The target was large ribosomal subunit protein bL17 from Metamycoplasma arthritidis.

Target sequence: MANPKQVFRRNTEWWNHVERSLVTDLLIHGEIKTTLERAKRIKSKAEKMITLGKLNTLASRRQALKYLRLIPSKVANKDSVQYLFDTIAPKYKNRAGGYTRIIKIQNRAGDNAKMALIQLV

Starting minibinder sequence: SREEEVHELMKKAARLLLQYIRGLAPDPEETKRRVRATIEEARRVAGGNKGALADLKEMEDMVAVNE

Predicted complex (target, then binder):
């Protein structure tokens, strides 16, 4: 069994809430800005969601429904799962993976926060 | 308890943070101020709780990258 690294105990409730919303925003808007540290998890989750959309089964839709959040818009709160399955996933029909990329961006002066842009490819 | 109070303050901060970074706030500057005020209050209650302090720093970092 693995020798687990000592992990700083974190309150995951707020981050799970934020993470799901950011993944949803990335899929709907094509781009988000976040900390570099969190960008990798958001990328992983977004790519899993796109894979579910490409599978396009009842089971894959149910999995996406458990994870994705509604996106408010000027017209109405949009069904993010419908958008993933009908609009986003078809764009990646012929791509085996690598649906997102992370771009490091310049840190603010005097600030230790590292910034990253995540984009749908 | 202090742990419960920090937890509730962090939930409030996260809700406001999401409104800010998702562009849903009617007044983004006021919402940003409220996020930072809530983080400050949570830091005071957290005291030496290193886990809570690390999470609160990350929330502040998320505000900063979206300014």

Every structure and binding outcome here is a computational prediction, and none comes from an assay.

## Trial 1: D55S and D61E

We began with D55S and D61E. In the binder's third helix, D55 formed a salt bridge with target R10, hydrogen-bonded to the N11 backbone and touched W14, while D61 rested against target A113. Versus the starting design, the pair was predicted to bind far worse. No reliable pose emerged, and the start remained the current lead. Serine's inability to keep the salt bridge may have mattered, but we could not separate the two substitutions.

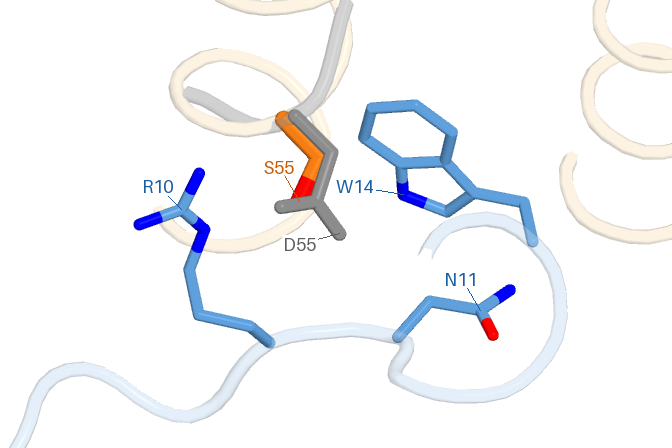
D55S near target R10, N11 and W14, overlaid on the earlier pose, with the old side chain gray, the new one orange and target residues blue. These views use one predicted model apiece and draw its polar contacts as dashes; the text follows the consensus of the predictions, so the two can differ.

## Trial 2: H7Y and M10G

Next came H7Y and M10G, in the binder's first helix. H7 hydrogen-bonded to target E13, and M10 lay against target W14. Introduce these two, and what you got was an improvement in predicted binding, so this became the current lead.

Y7 kept the bond to E13 and reached W14, while G10 only grazed target F8 and W14. The pose shifted, bringing binder V6 and A52 against F8 and binder K11 against W14. Removing methionine may have made room for this arrangement, though neither substitution was tested alone.

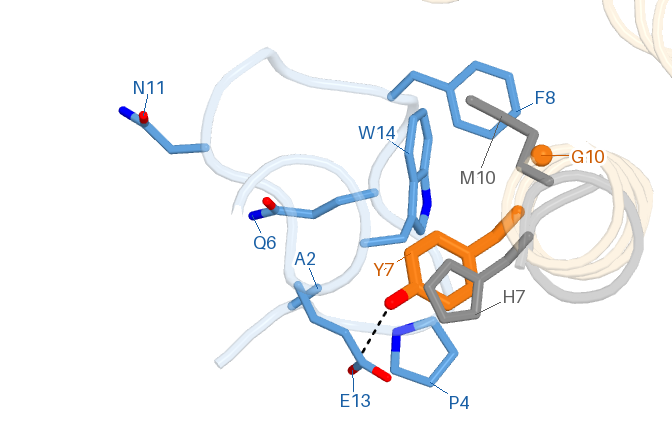
H7Y and M10G with nearby target residues, including F8, E13 and W14.

## Trial 3: L18A, N49W and E58R

This trial combined L18A, N49W and E58R. Binder L18 touched target H17, V18 and S21, and the loop residue N49 had no lasting contact. Binder E58 lay against target W15 and paired with R38. The triple variant showed greatly reduced binding in the prediction, with no dependable pose. Lost leucine packing, added bulk or the reversed charge could each have contributed.

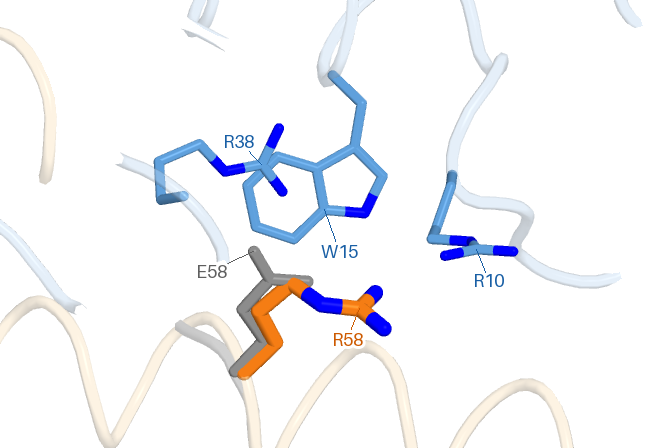
E58R near target R10, W15 and R38, superimposed on the earlier pose.

## Trial 4: A52L

A52L enlarged a third-helix alanine that sat against target F8. What it produced, where the target was concerned, was much weaker predicted binding. The model could not place the binder with confidence. Perhaps leucine was too large for the space beside F8 in this particular arrangement.

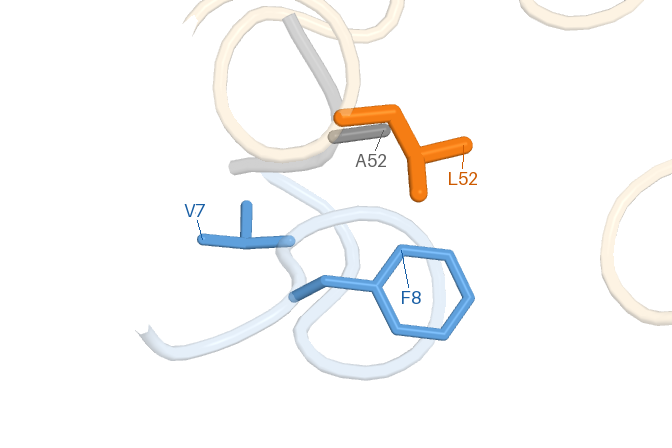
A52L beside target V7 and F8.

## Trial 5: A14V and A52L

Here A14V accompanied A52L. Binder A14, in the first helix, touched target W14, and binder A52 touched target F8. What the pair did, basically, was sharply reduce predicted binding. Again there was no trustworthy pose. Since A52L had done that alone, we learned little about the valine.

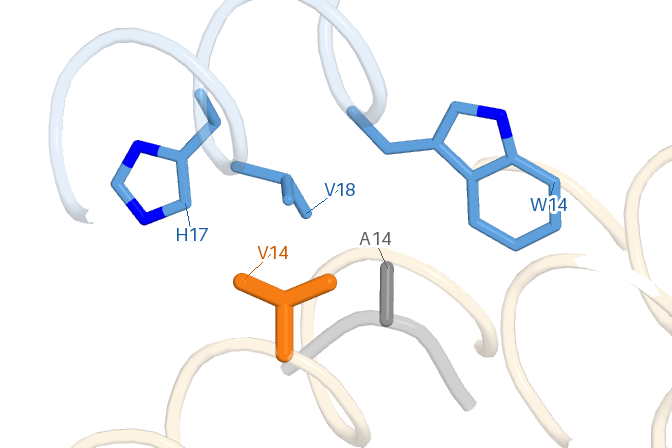
A14V with target W14, H17 and V18.

## Trial 6: A14V

Then we had A14V by itself, replacing the alanine against target W14. Swap it in, and the design ended up a much weaker binder in the model.

The valine reached target W14, H17 and V18, but the pose moved. Despite some gains elsewhere, binder K11 lost W14, binder L24 lost target P72, and binder D55 lost its hydrogen bond to the target R9 backbone. The branched side chain probably levered the binder out of position.

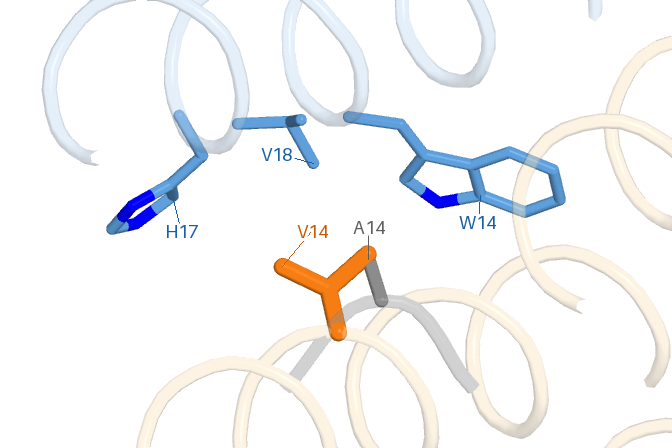
The single substitution A14V near target W14, H17 and V18.

## Trial 7: D55Y

D55Y replaced an aspartate that now touched target F8, R9 and W15, hydrogen-bonding to W15 and the R9 backbone. Versus the current lead, it was predicted to bind far worse.

Tyrosine met target N11 and W15 and hydrogen-bonded to T12, but both earlier bonds disappeared, as did the one between binder Y7 and target E13. A compact carboxylate likely suited this polar stretch better than a large ring.

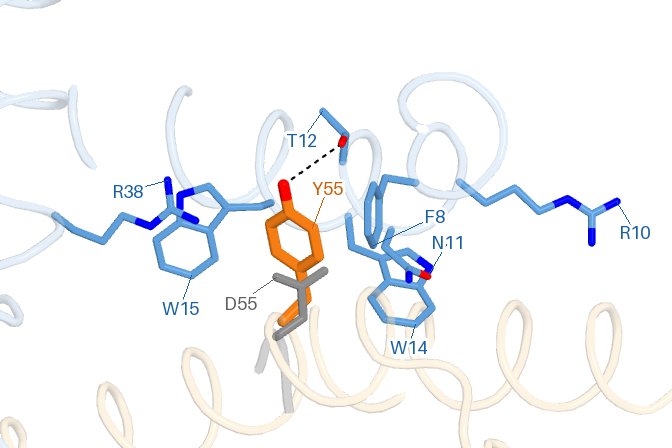
D55Y among target residues including N11, T12 and W15.

## Trial 8: G10S, L56F and E58K

We moved to G10S, L56F and E58K. Binder G10 brushed target F8 and W14, L56 had no consistent partner, and E58 touched target W15 and formed a salt bridge with R38. Introduce all three, and you got a steep decline in predicted binding. No convincing pose was found. Crowding or the lost salt bridge could have been responsible, but no single substitution could be blamed.

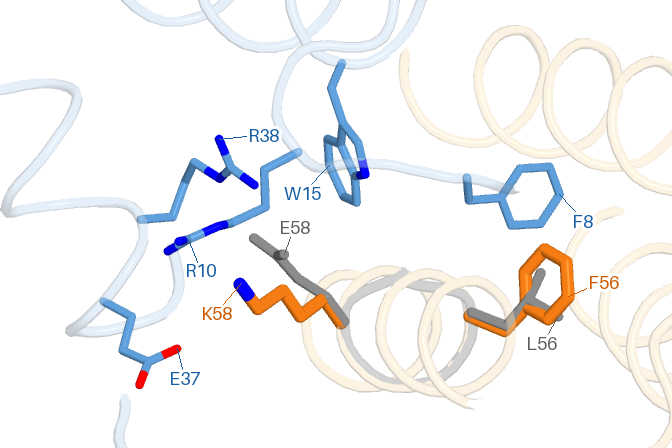
E58K and L56F overlaid on the earlier pose, near target F8, R10, W15, E37 and R38.

## Trial 9: Y7N

Y7N changed the first-helix tyrosine that hydrogen-bonded to target E13 and leaned on W14. The Y7N variant showed improved predicted binding and became the current lead.

Asparagine hydrogen-bonded to target N11 and W14. Binder V6 and A52 left target F8, and binder K11 loosened from W14. Meanwhile, binder V6 met W14, binder L17 met target W15, and binder D55 regained its salt bridge with target R10. A short amide, able to donate and accept hydrogen bonds, seemed to fit here better than a ring.

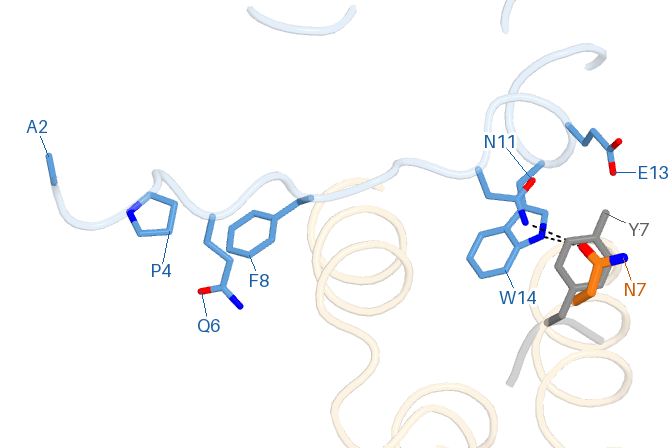
Y7N with surrounding target residues, including N11, E13 and W14.

## Trial 10: L17H and D55S

This trial paired L17H with D55S. Binder L17 rested on target W15. Binder D55 touched target W14, paired with R10, and hydrogen-bonded to W15 and the N11 backbone. What these substitutions produced was far weaker predicted binding, without a reliable pose. Plausibly, histidine was too polar for the leucine's job, or serine could not sustain the aspartate's network.

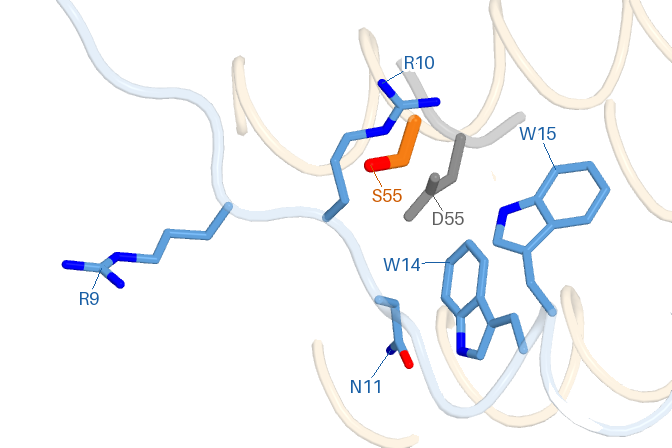
D55S superimposed on the earlier pose, with target R9, R10, N11, W14 and W15.

## Trial 11: K11N, L17Y and D61E

Next were K11N, L17Y and D61E. Binder K11 lightly touched target E13 and W14, L17 contacted target W15, and D61 contacted target A113. What the combination did was cut predicted binding drastically. With no credible pose, the contacts could not tell us why. D61E and a replacement of L17 had each now appeared in two losing variants, though never alone.

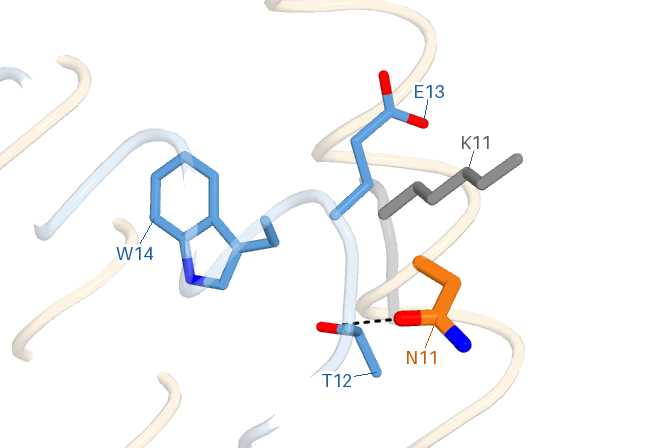
K11N beside target T12, E13 and W14.

## Trial 12: G10V

G10V added a side chain where the binder's glycine just skimmed target W14. Swap it in, and the design ended up a far weaker predicted binder, with no settled pose. Flexible methionine had fitted here in the starting design, so size alone was not the explanation. Valine branches right beside the backbone, and it may have crowded W14 in the newer arrangement.

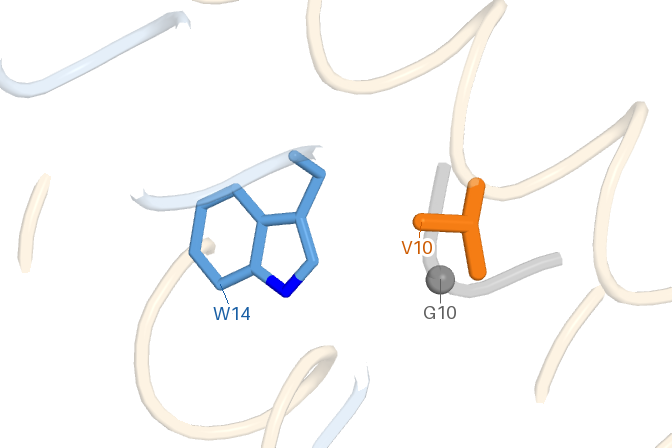
G10V next to target W14.

## Trial 13: L18F

L18F replaced a first-helix leucine lying against target V18 and S21. Versus the current lead, it was expected to bind far worse. The model gave no dependable placement. Both side chains are hydrophobic, so shape was the likelier problem, with a rigid ring fitting poorly against the target helix.

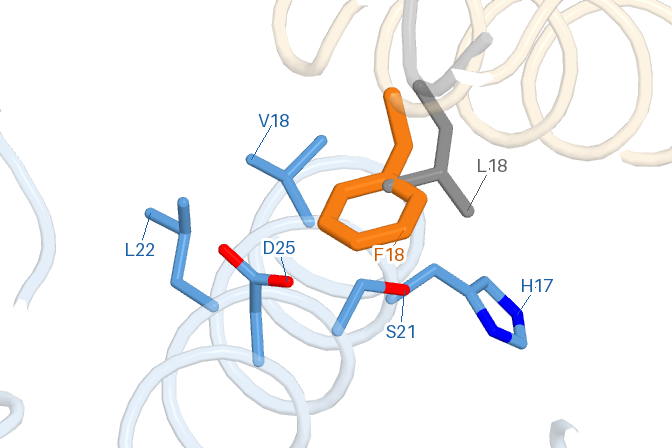
L18F facing target H17, V18, S21, L22 and D25.

## Trial 14: R36Y, A52L and E58R

This trial brought together R36Y, A52L and E58R. Binder R36, in the second helix, had no stable target contact, and A52 only grazed target R9 and W14. Binder E58 touched target W15 and formed salt bridges with R10 and R38, but sat near the similarly charged E37. Introduce these three, and you got an improvement in predicted binding. All were carried into the current lead.

Y36 still had no steady contact, and L52 only brushed target T12 and W14. R58 kept W15, hydrogen-bonded to target N11 and formed a salt bridge with E37, although it now had a like charge nearby in R38. Binder L17 moved from target W15 to V18, binder K11 settled against target W14, and binder V6 and A14 lost that tryptophan.

The arginine's new partners offered a plausible explanation, but no variant isolated it. Both A52L and E58R had appeared in earlier losing variants. Leucine may have been tolerated now because position 52 no longer pressed against target F8.

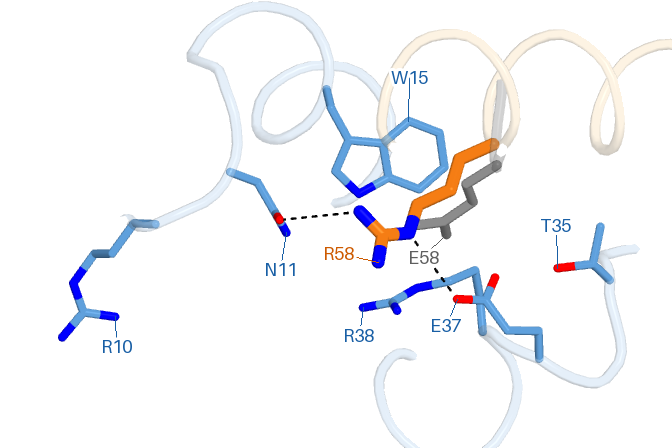
E58R among target R10, N11, W15, T35, E37 and R38.

## Trial 15: V6Y and M62E

We then had V6Y and M62E. Binder V6 had marginal contact with target W14, while M62, in the third helix, nestled against target L22, T34 and T35. The double variant showed greatly reduced predicted binding.

Y6 reached target F8, and E62 hydrogen-bonded to target T34 and T35 and touched R38. But the pose shifted, breaking the hydrogen bonds from binder N7 to target W14 and from binder D55 to target T12. The tyrosine may have pulled the binder aside, or glutamate may have been a poor exchange for methionine's hydrophobic contact.

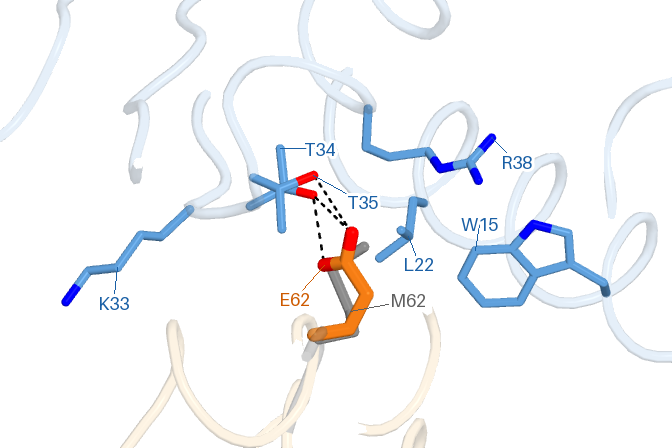
M62E with target residues including L22, T34, T35 and R38.

## Trial 16: N7F

N7F replaced the binder asparagine that hydrogen-bonded to target W14. What it produced was much weaker predicted binding, and no reliable pose. Histidine, tyrosine and asparagine had all made hydrogen bonds from this position. Phenylalanine's side chain cannot, which probably mattered more than its having a ring.

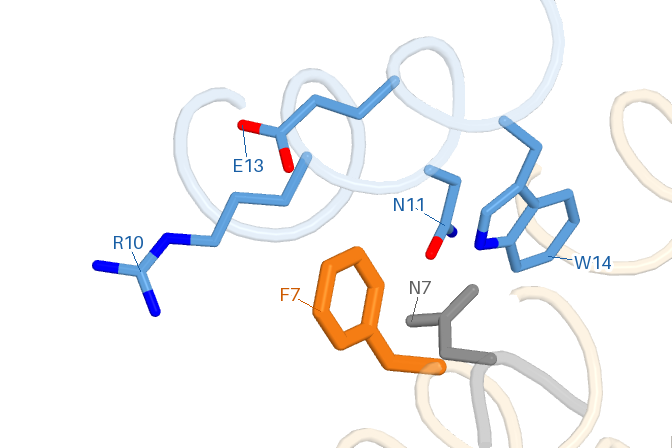
N7F near target R10, N11, E13 and W14.

## Trial 17: E3T and L24Y

This trial combined E3T and L24Y. Binder E3 had no persistent target contact, and the loop residue L24 rested on target P72. What the pair did, basically, was leave predicted binding about as it was, so the current lead stayed. T3 found no steady partner either, while Y24 kept P72 and added target S73. This edge of the interface apparently had room for a ring but gained little from it.

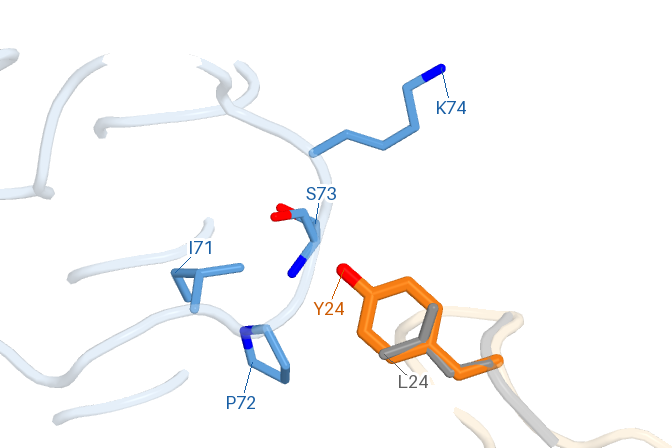
L24Y beside target I71, P72, S73 and K74.

## What the predictions favored

The best design overall came from trial 14 and carried H7N, M10G, R36Y, A52L and E58R. It was predicted to bind far better than the start, with a confidently modelled interface.

Final sequence: SREEEVNELGKKAARLLLQYIRGLAPDPEETKRRVYATIEEARRVAGGNKGLLADLKRMEDMVAVNE

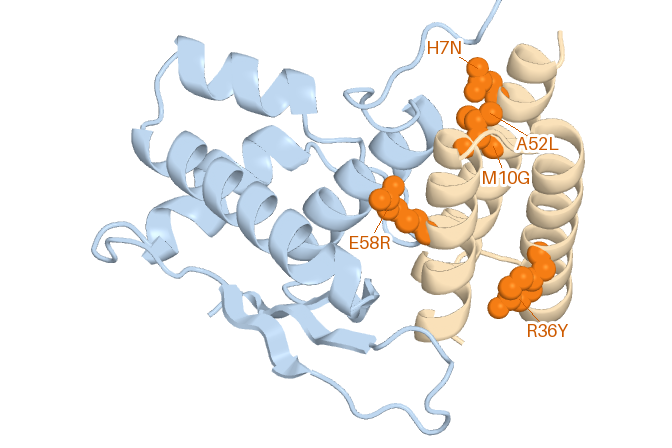
The final complex, with the target pale blue, the binder pale orange and side chains that differ from the start as orange spheres.

The predictions favored a binder whose first and third helices gathered around target W14 and W15. In the first helix, that meant a small hydrogen-bonding side chain at 7, with asparagine the best tried, and little bulk at 10 and 14. Binder K11 lay against W14 and paired with target E13. Leucines at 17 and 18 met target V18 and S21, binder R22 formed a salt bridge with target D25, and the loop at 24 covered target P72 with either leucine or tyrosine.

In the third helix, the predictions favored aspartate at 55, hydrogen-bonding to target T12. Arginine at 58, reaching target N11 and E37, belonged to the best combination, though its own contribution was uncertain. Hydrophobic binder residues did much of the rest: L56 and M59 at the tryptophans, M62 against target L22, T34 and T35, and V65 against those threonines, A113 and M115. Binder N66 added a hydrogen bond to the target K33 backbone.

The clearest things to avoid were valine at binder positions 10 and 14, phenylalanine at 7 and 18, and tyrosine at 55. Leucine at 52 depended on its surroundings. Above all, the predictions favored preserving the overall fit, because new local contacts did not make up for lost hydrogen bonds elsewhere.